# Design review: a nanobody against Mini-circle protein

The target was Mini-circle protein from Actinomycetes, possibly a single domain of it.

Target sequence: MTSEQERAALLLALGSARRHVLDQAAGMDEAQLRAVVAPSGWSTLGLLRHLTLSDERYWFEVVVAGGPLDFWPEGPNGDWVVADDEDPDAVLTAYRHAIATSDRILAGVDLDAPPRRPEPGWADSGAFPTVRSVVLHVIVETSTHAGQLDLVREVLDGHQHLVL

Starting nanobody, numbered sequentially along the chain: QVQLVESGGGVVQAGGSLRLSCAASGSIGWIDTMAWYRQAPGNVRRLVAAIRSPPTTTNYEDSVRGRFTISRDNAENTVSLQMNSLKPEDTAIYYCNVQWKDEFGLGRGESWGQGTQVTVSS

Here is the predicted structure of the unmutated complex.
Amino acid sequence: MTSEQERAALLLALGSARRHVLDQAAGMDEAQLRAVVAPSGWSTLGLLRHLTLSDERYWFEVVVAGGPLDFWPEGPNGDWVVADDEDPDAVLTAYRHAIATSDRILAGVDLDAPPRRPEPGWADSGAFPTVRSVVLHVIVETSTHAGQLDLVREVLDGHQHLVL
Amino acid sequence: QVQLVESGGGVVQAGGSLRLSCAASGSIGWIDTMAWYRQAPGNVRRLVAAIRSPPTTTNYEDSVRGRFTISRDNAENTVSLQMNSLKPEDTAIYYCNVQWKDEFGLGRGESWGQGTQVTVSS
């Protein structure tokens, strides 16, 4: 596989995972988006915020591109919290915007380069030595959460994204 | 598996200070969150402070904010809780908690310390 073919495959996988999440969320009304079905206590809106802040913005805007970390919410698991008065469309728009920003960053990046802004908490253990490894991590995170949404949708309205 | 070794508990007069320490060991990718919880007699275990990475952030229970400071030594996988201006209501068993992930960030685990008693006398 050439370097160009690898980049295309990684960006395709990332895009596919994001589209999977967005397709599942688009099929939900506001009550479904806010519903909590698992004992762990998260909603689809909270998961979308988590993907926005913890996966797209942190890993690509901060870690890969070296931008400032000035958006992290207070509280334990604050990146999963969406207030009752926040507009669900604003949460979805923020995710789409973060995706667009990430795509611009990744278009100009060397996959073999180290991240511009590693953190000692994970870098000292040797995690994420390259931009490629960060992209792989976000693909895996987003795909895992997409699978969680498949189950949430099935519980809430019987929709089955995967037909077994 | 992550093993936790806690230290630093004891008896102290109101207004005094203590420093709790917890060292994590084992074969893991990285430790995502290190935290201290406490449990007073007859109560549920409650979060006192947490330090998280990635990204590196701290969270505190309101009653300890400004008095307690959580810190993390990533090279030693150690979390500390500096407790100043201690009050009798801080009396509890304090538990270290870590959440850790494998090298791909997907597999995860949680480990608890055995607890260390903190007693604040008036």

All structures and binding outcomes here were predicted by a computational model, and none was measured in an assay.

## 1. P54R and P55L

With P54R and P55L in CDR2, the binder was predicted to bind about as well as the starting design, which remained the reference. Neither could be placed reliably on the target, so no contacts could be compared.

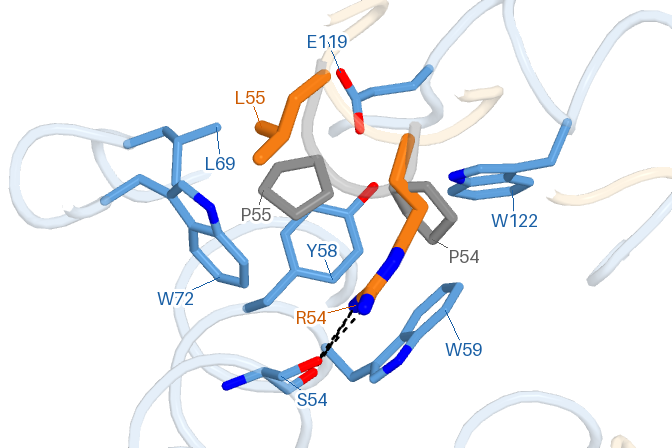
P54R and P55L near target Tyr58, Trp59 and Trp72, with old side chains in gray, new ones in orange and target residues in blue. The close-ups each come from a single predicted structure, whose polar contacts are dashed; the text counts only contacts that most of the models share.

## 2. G29S, R52S and T57V

Given G29S in CDR1 and R52S and T57V in CDR2, the variant was expected to fall short of the reference. Its position on the target was also uncertain, leaving the decline unexplained.

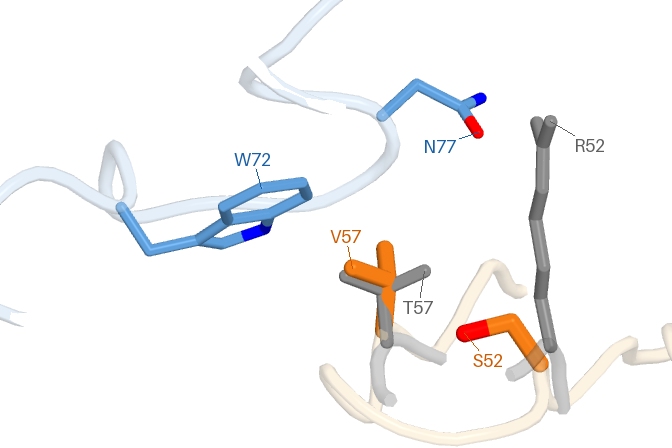
T57V and R52S near target Trp72 and Asn77, with the old binder laid onto the new pose.

## 3. T33S, P54A and L106I

The binder bearing T33S, P54A and L106I was predicted to engage the target far more tightly and became the reference. A credible complex emerged: Ala54 in CDR2 rested against target Tyr58 and Trp59, and Ile106 in CDR3 against target Val140. Ser33 in CDR1 made no consistent contact. Both new contacts paired nonpolar surfaces, but no single replacement could be credited.

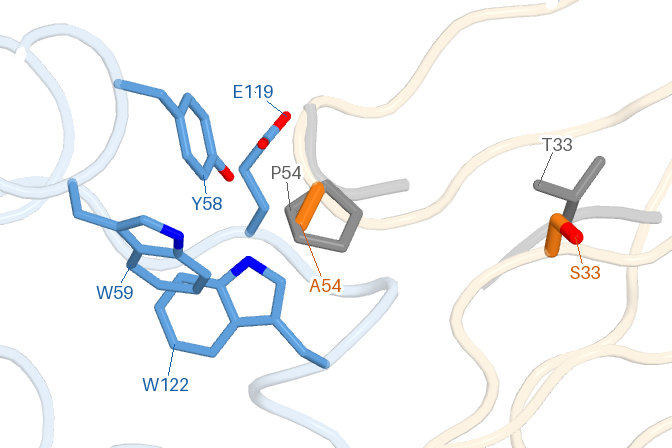
P54A and T33S, with target Tyr58, Trp59, Glu119 and Trp122.

## 4. P55I and T56K

The predicted effect of P55I and T56K in CDR2 was a large loss of binding. Pro55 had nestled against target Tyr58, Leu69 and Trp72, while Thr56 only grazed target Glu119. The variant had no dependable placement. Isoleucine is also nonpolar, so proline's compact ring or backbone restraint may have mattered.

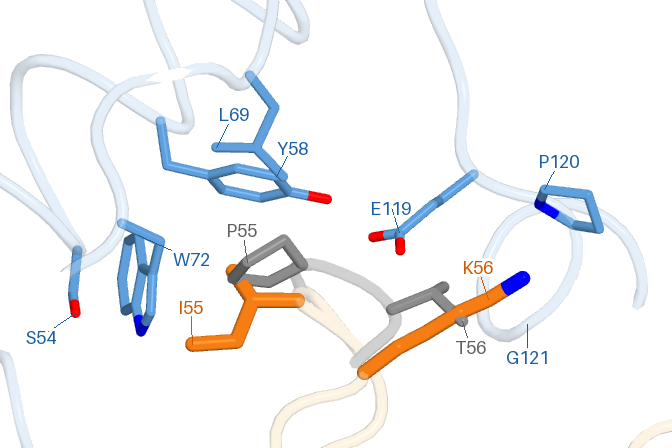
P55I and T56K near target Tyr58, Leu69, Trp72 and Glu119.

## 5. R52I and T56H

For R52I and T56H, the predicted binding verdict was unfavorable. Arg52 had formed a hydrogen bond to target Ser54 and a salt bridge with target Asp79, neither of which isoleucine could supply. His56 gained a backbone hydrogen bond to target Glu119, but the binder's framework Arg72 lost its bond to the backbone of target Gly121. The polar losses probably outweighed the gain.

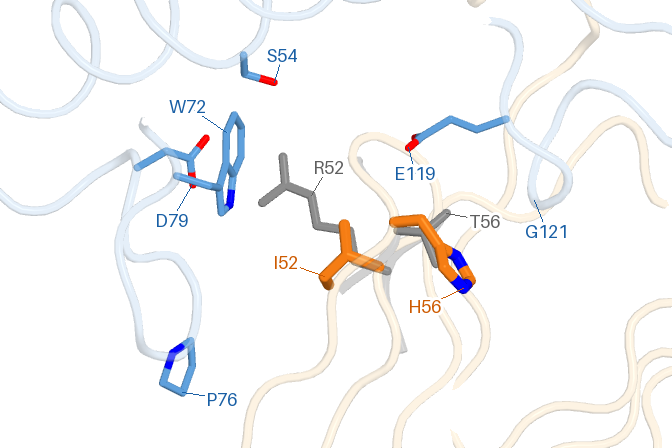
R52I and T56H near target Ser54, Asp79, Glu119 and Gly121.

## 6. G29D and P55I

Given G29D and P55I, the binder would likely bind far worse. Gly29 had only brushed target Ser125, whereas Pro55 had lain against target Tyr58, Leu69 and Trp72. The complex again became uncertain. P55I was shared with round 4, making it the likelier cause, though it was never tried alone.

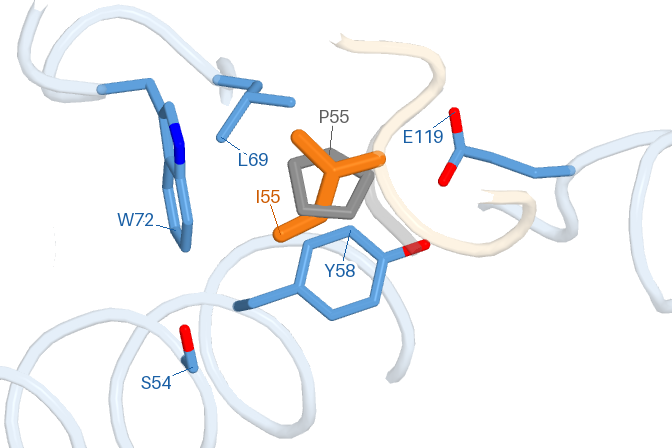
P55I near target Tyr58, Leu69 and Trp72.

## 7. K101N and G107F

With K101N and G107F in CDR3, the binder ended up with better predicted binding, and both were carried forward. Lys101 gave up a salt bridge with target Glu141, and neither Asn101 nor Phe107 touched the target consistently. The contacts did not explain the gain, though the salt bridge appeared dispensable.

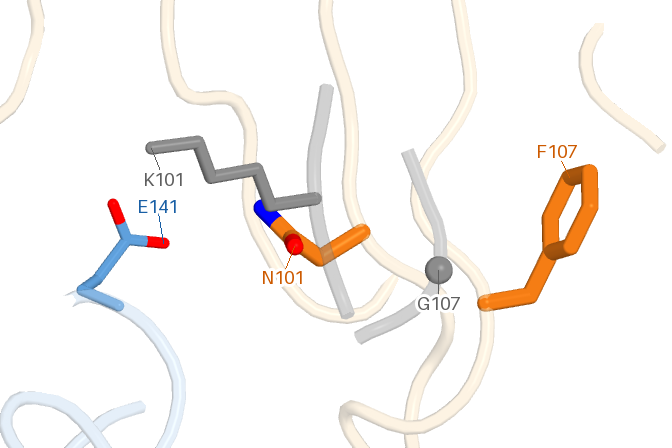
K101N and G107F, with target Glu141.

## 8. R52K and A54P

Given R52K and A54P, the variant was expected to fall far short of the reference. Arg52 had bonded to target Ser54 and Asp79 and leaned on target Trp72, while Ala54 had met target Tyr58 and Trp59. No trustworthy complex remained. Lysine kept the charge without arginine's flat, hydrogen-bonding head, and proline restricted the backbone; either could have hurt.

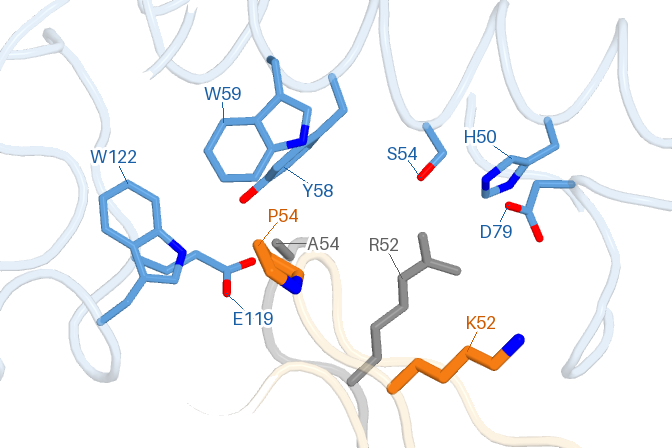
A54P and R52K near target Ser54, Tyr58, Trp59 and Asp79.

## 9. R52K, A54P and N101K

The binder bearing R52K, A54P and N101K was predicted to engage the target far less tightly than the reference. This repeated round 8 with lysine restored at position 101, where asparagine had made no lasting contact. The placement stayed uncertain, so the former salt-bridge partner of target Glu141 did not offset the CDR2 replacements.

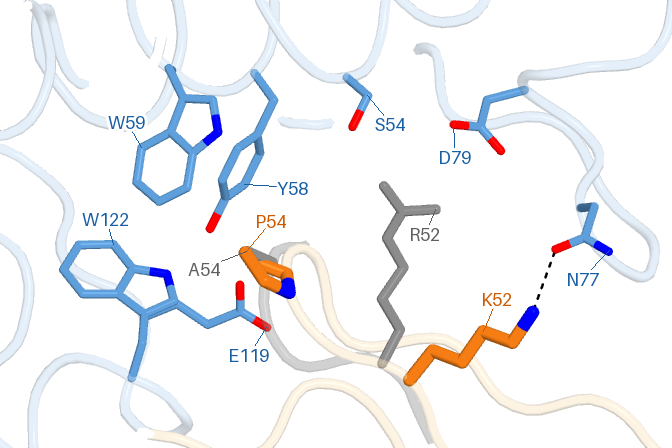
A54P and R52K near target Tyr58, Trp59, Asn77 and Asp79.

## 10. R52S and P55S

The computed effect of R52S and P55S was a steep drop in engagement, with no reliable placement. Serine was probably too short to reproduce Arg52's bonds to target Ser54 and Asp79, and too polar to replace Pro55 against target Tyr58, Leu69 and Trp72.

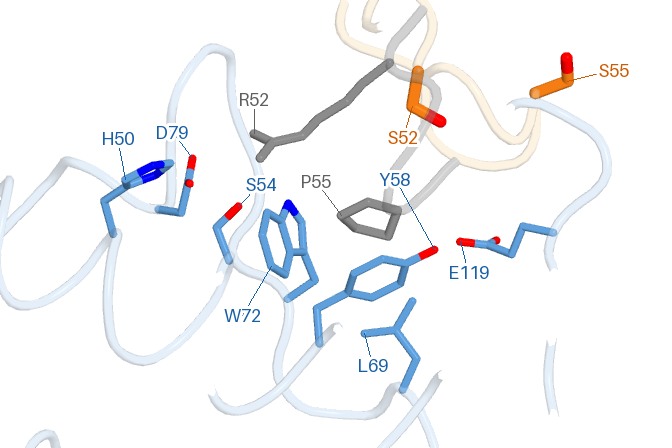
P55S and R52S near target Tyr58, Leu69, Trp72 and Asp79, with the variant laid onto the earlier design's pose.

## 11. D32K and T58I

For D32K in CDR1 and T58I in CDR2, the predicted verdict was favorable, and the variant became the reference. Neither position contacted the target consistently before or after, so direct contacts did not explain the gain. In this reference, Ala54 had a backbone hydrogen bond to target Glu119, and Arg52 only skimmed target Pro76 and Asn77.

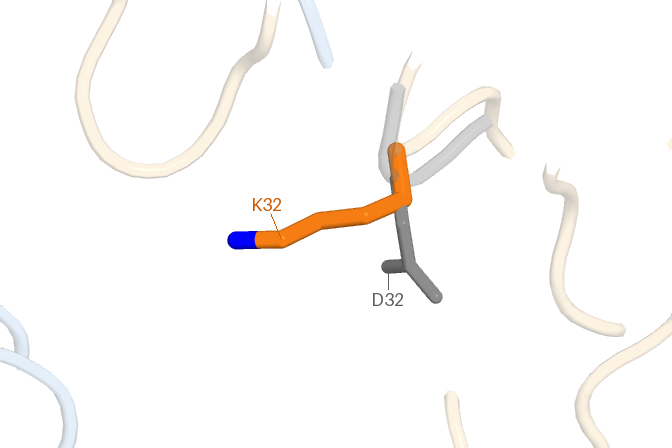
D32K, with no target residue close enough to be drawn.

## 12. W30F and A54P

With W30F and A54P, the binder would likely bind far worse. Trp30 in CDR1 had spanned target Trp122, Ala127 and Phe128, and Ala54 had combined its aromatic contacts with the bond to target Glu119. The variant could not be placed with confidence. Phenylalanine offered a smaller ring, but A54P had already accompanied large losses, so its role was unclear.

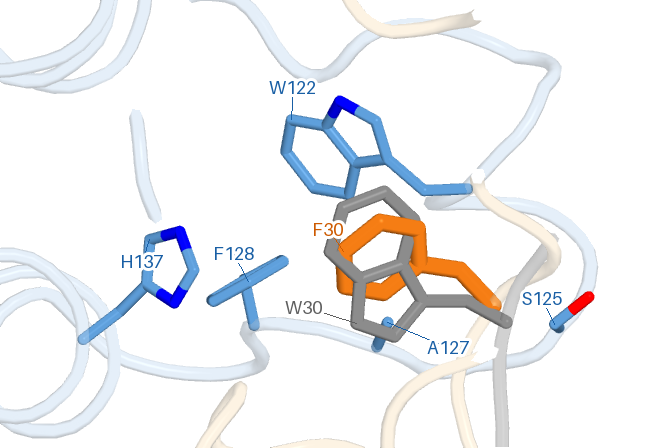
W30F near target Trp122, Ala127 and Phe128.

## 13. R52W and P55Y

With R52W and P55Y, the binder ended up with far weaker predicted binding and an unresolved placement. Since Arg52 had touched the target only lightly, a plausible cause was that tyrosine did not fit where Pro55 met target Tyr58, Leu69 and Trp72.

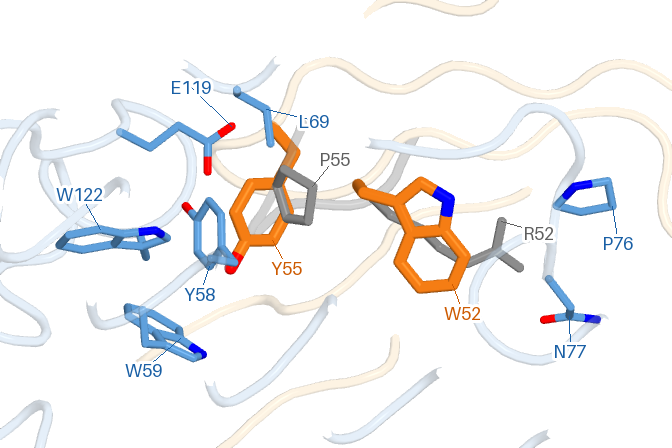
P55Y and R52W near target Tyr58, Leu69, Pro76 and Asn77, with the variant laid onto the earlier design's pose.

## 14. R52Y and P55T

Given R52Y and P55T, the variant was expected to fall well below the reference, again without a dependable complex. Threonine was closer to proline in size, but brought a hydroxyl to a nonpolar patch and released the ring's restraint. Size alone seemed insufficient at position 55, although Tyr52 may have contributed.

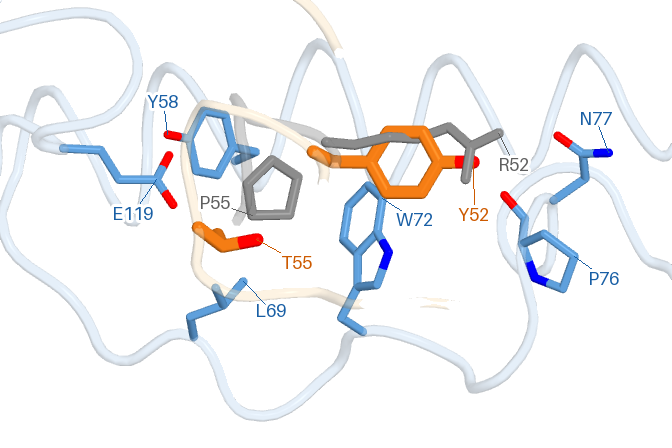
P55T and R52Y near target Tyr58, Leu69, Trp72 and Pro76, with the variant laid onto the earlier design's pose.

## 15. G29P, R52N and S53R

The binder bearing G29P, R52N and S53R was predicted to engage the target far less tightly. Pro29 grazed target Ser125 as glycine had, and Asn52 made no regular contact. Ser53 had sat against target Gly121, whereas Arg53 merely brushed target Glu119, Pro120 and Trp122.

The binder's Arg72 lost both its packing and its hydrogen bond at target Gly121. A new backbone-to-backbone bond between binder Glu103 and target Phe128 did not compensate. The long Arg53 may have disrupted the close approach to the target's loop.

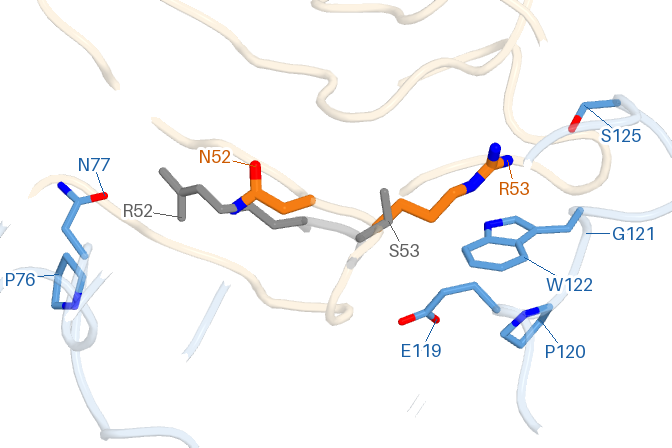
S53R and R52N near target Glu119, Pro120, Gly121 and Trp122.

## 16. W30I and S53V

The predicted effect of W30I and S53V was a large reduction in binding. Ile30 kept target Phe128 but lost target Trp122 and Ala127. Val53 kept target Gly121 and added Trp122, and Arg52 regained target Ser54 and Trp72, while binder Arg72 stopped resting on Gly121. The loss of tryptophan's broad face was a likely cost, though valine could also have shifted the fit.

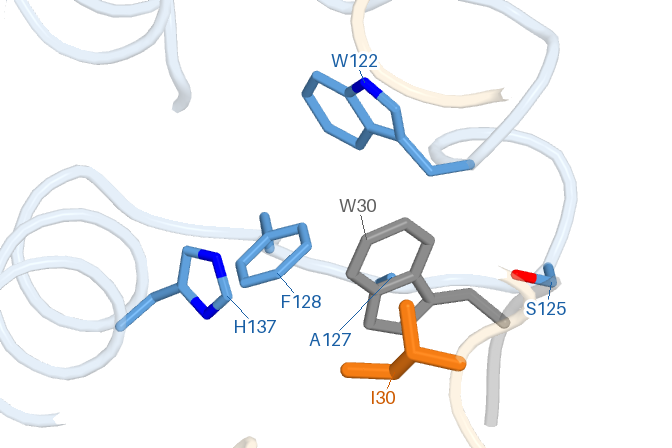
W30I near target Trp122, Ala127 and Phe128.

## 17. F104Q and G105T

For F104Q and G105T in CDR3, the predicted verdict was neutral, and the reference stood. Phe104 and Gly105 had only skimmed target Phe128 and His137, respectively, and their replacements made no persistent contact. These light touches apparently contributed little.

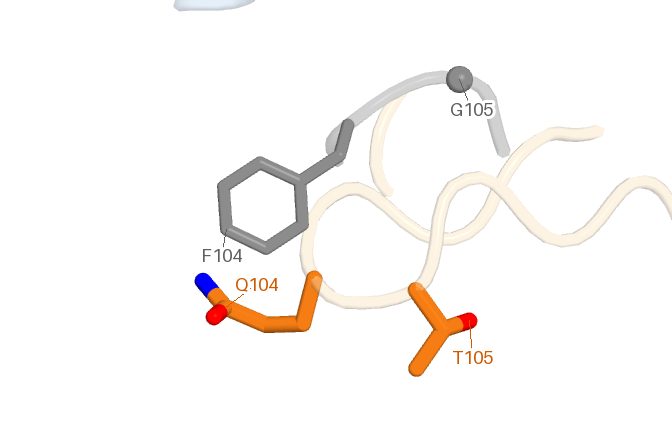
G105T and F104Q, with the old binder laid onto the new pose and no target residue close enough to be drawn.

## 18. A54P and F104G

Given A54P and F104G, the binder would likely bind far worse. Pro54 kept target Tyr58 and Trp59 and added Trp122, but the backbone hydrogen bond to target Glu119 disappeared. Binder Ser53 and Arg72 also stopped packing against target Gly121, and Gly104 lost the faint contact with target Phe128.

Position 104 had tolerated glutamine, so proline was the stronger suspect. It has no backbone NH to donate, and its ring may have reshaped CDR2.

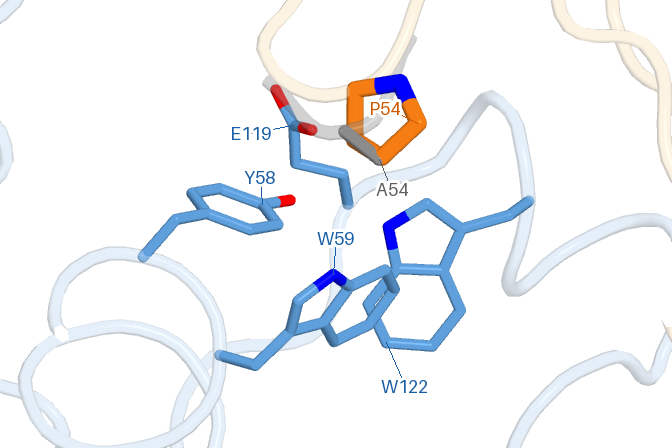
A54P near target Tyr58, Trp59, Glu119 and Trp122.

## The final design and what the target favors

The best design came from round 11 and carried D32K, T33S, P54A, T58I, K101N and L106I along with G107F. It had a confidently modelled interface and was predicted to bind far better than the start.

Final sequence: QVQLVESGGGVVQAGGSLRLSCAASGSIGWIKSMAWYRQAPGNVRRLVAAIRSAPTTINYEDSVRGRFTISRDNAENTVSLQMNSLKPEDTAIYYCNVQWNDEFGIFRGESWGQGTQVTVSS

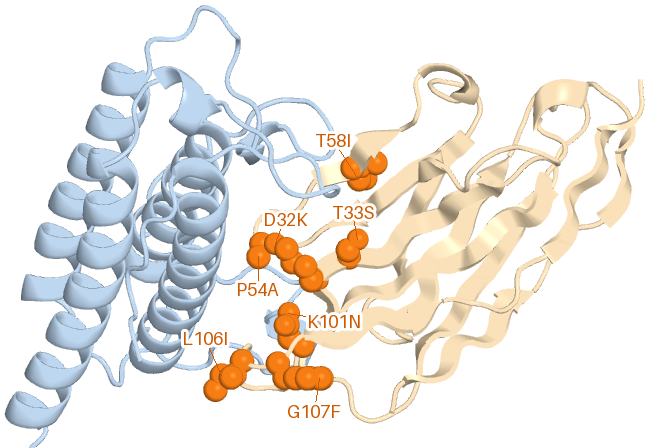
The final complex, with the target in pale blue, the binder in pale orange and side chains that differ from the start as orange spheres.

The predictions favored an interface centered on CDR2. Its core was a small Ala54 against target Tyr58 and Trp59, with its backbone bonded to target Glu119, and Pro55 against target Tyr58, Leu69 and Trp72. Around them, binder Thr56 hydrogen-bonded to target Glu119, Thr57 lay on target Trp72, and Asn59 met target Pro76 and bonded to the backbone of target Gly75.

At target Gly121, the predictions favored a small Ser53 beside the binder's framework Arg72, which supplied both packing and a hydrogen bond. In CDR1 they favored the broad ring of Trp30 across target Trp122, Ala127 and Phe128. Arg52 was worth keeping despite its shifting contacts, since every variant replacing it fared worse.

They argued against proline at binder position 54, replacing Pro55, enlarging Ser53 and shrinking Trp30, while positions 104 and 105 appeared more tolerant. Because replacements always came in groups, each of these preferences remained an inference.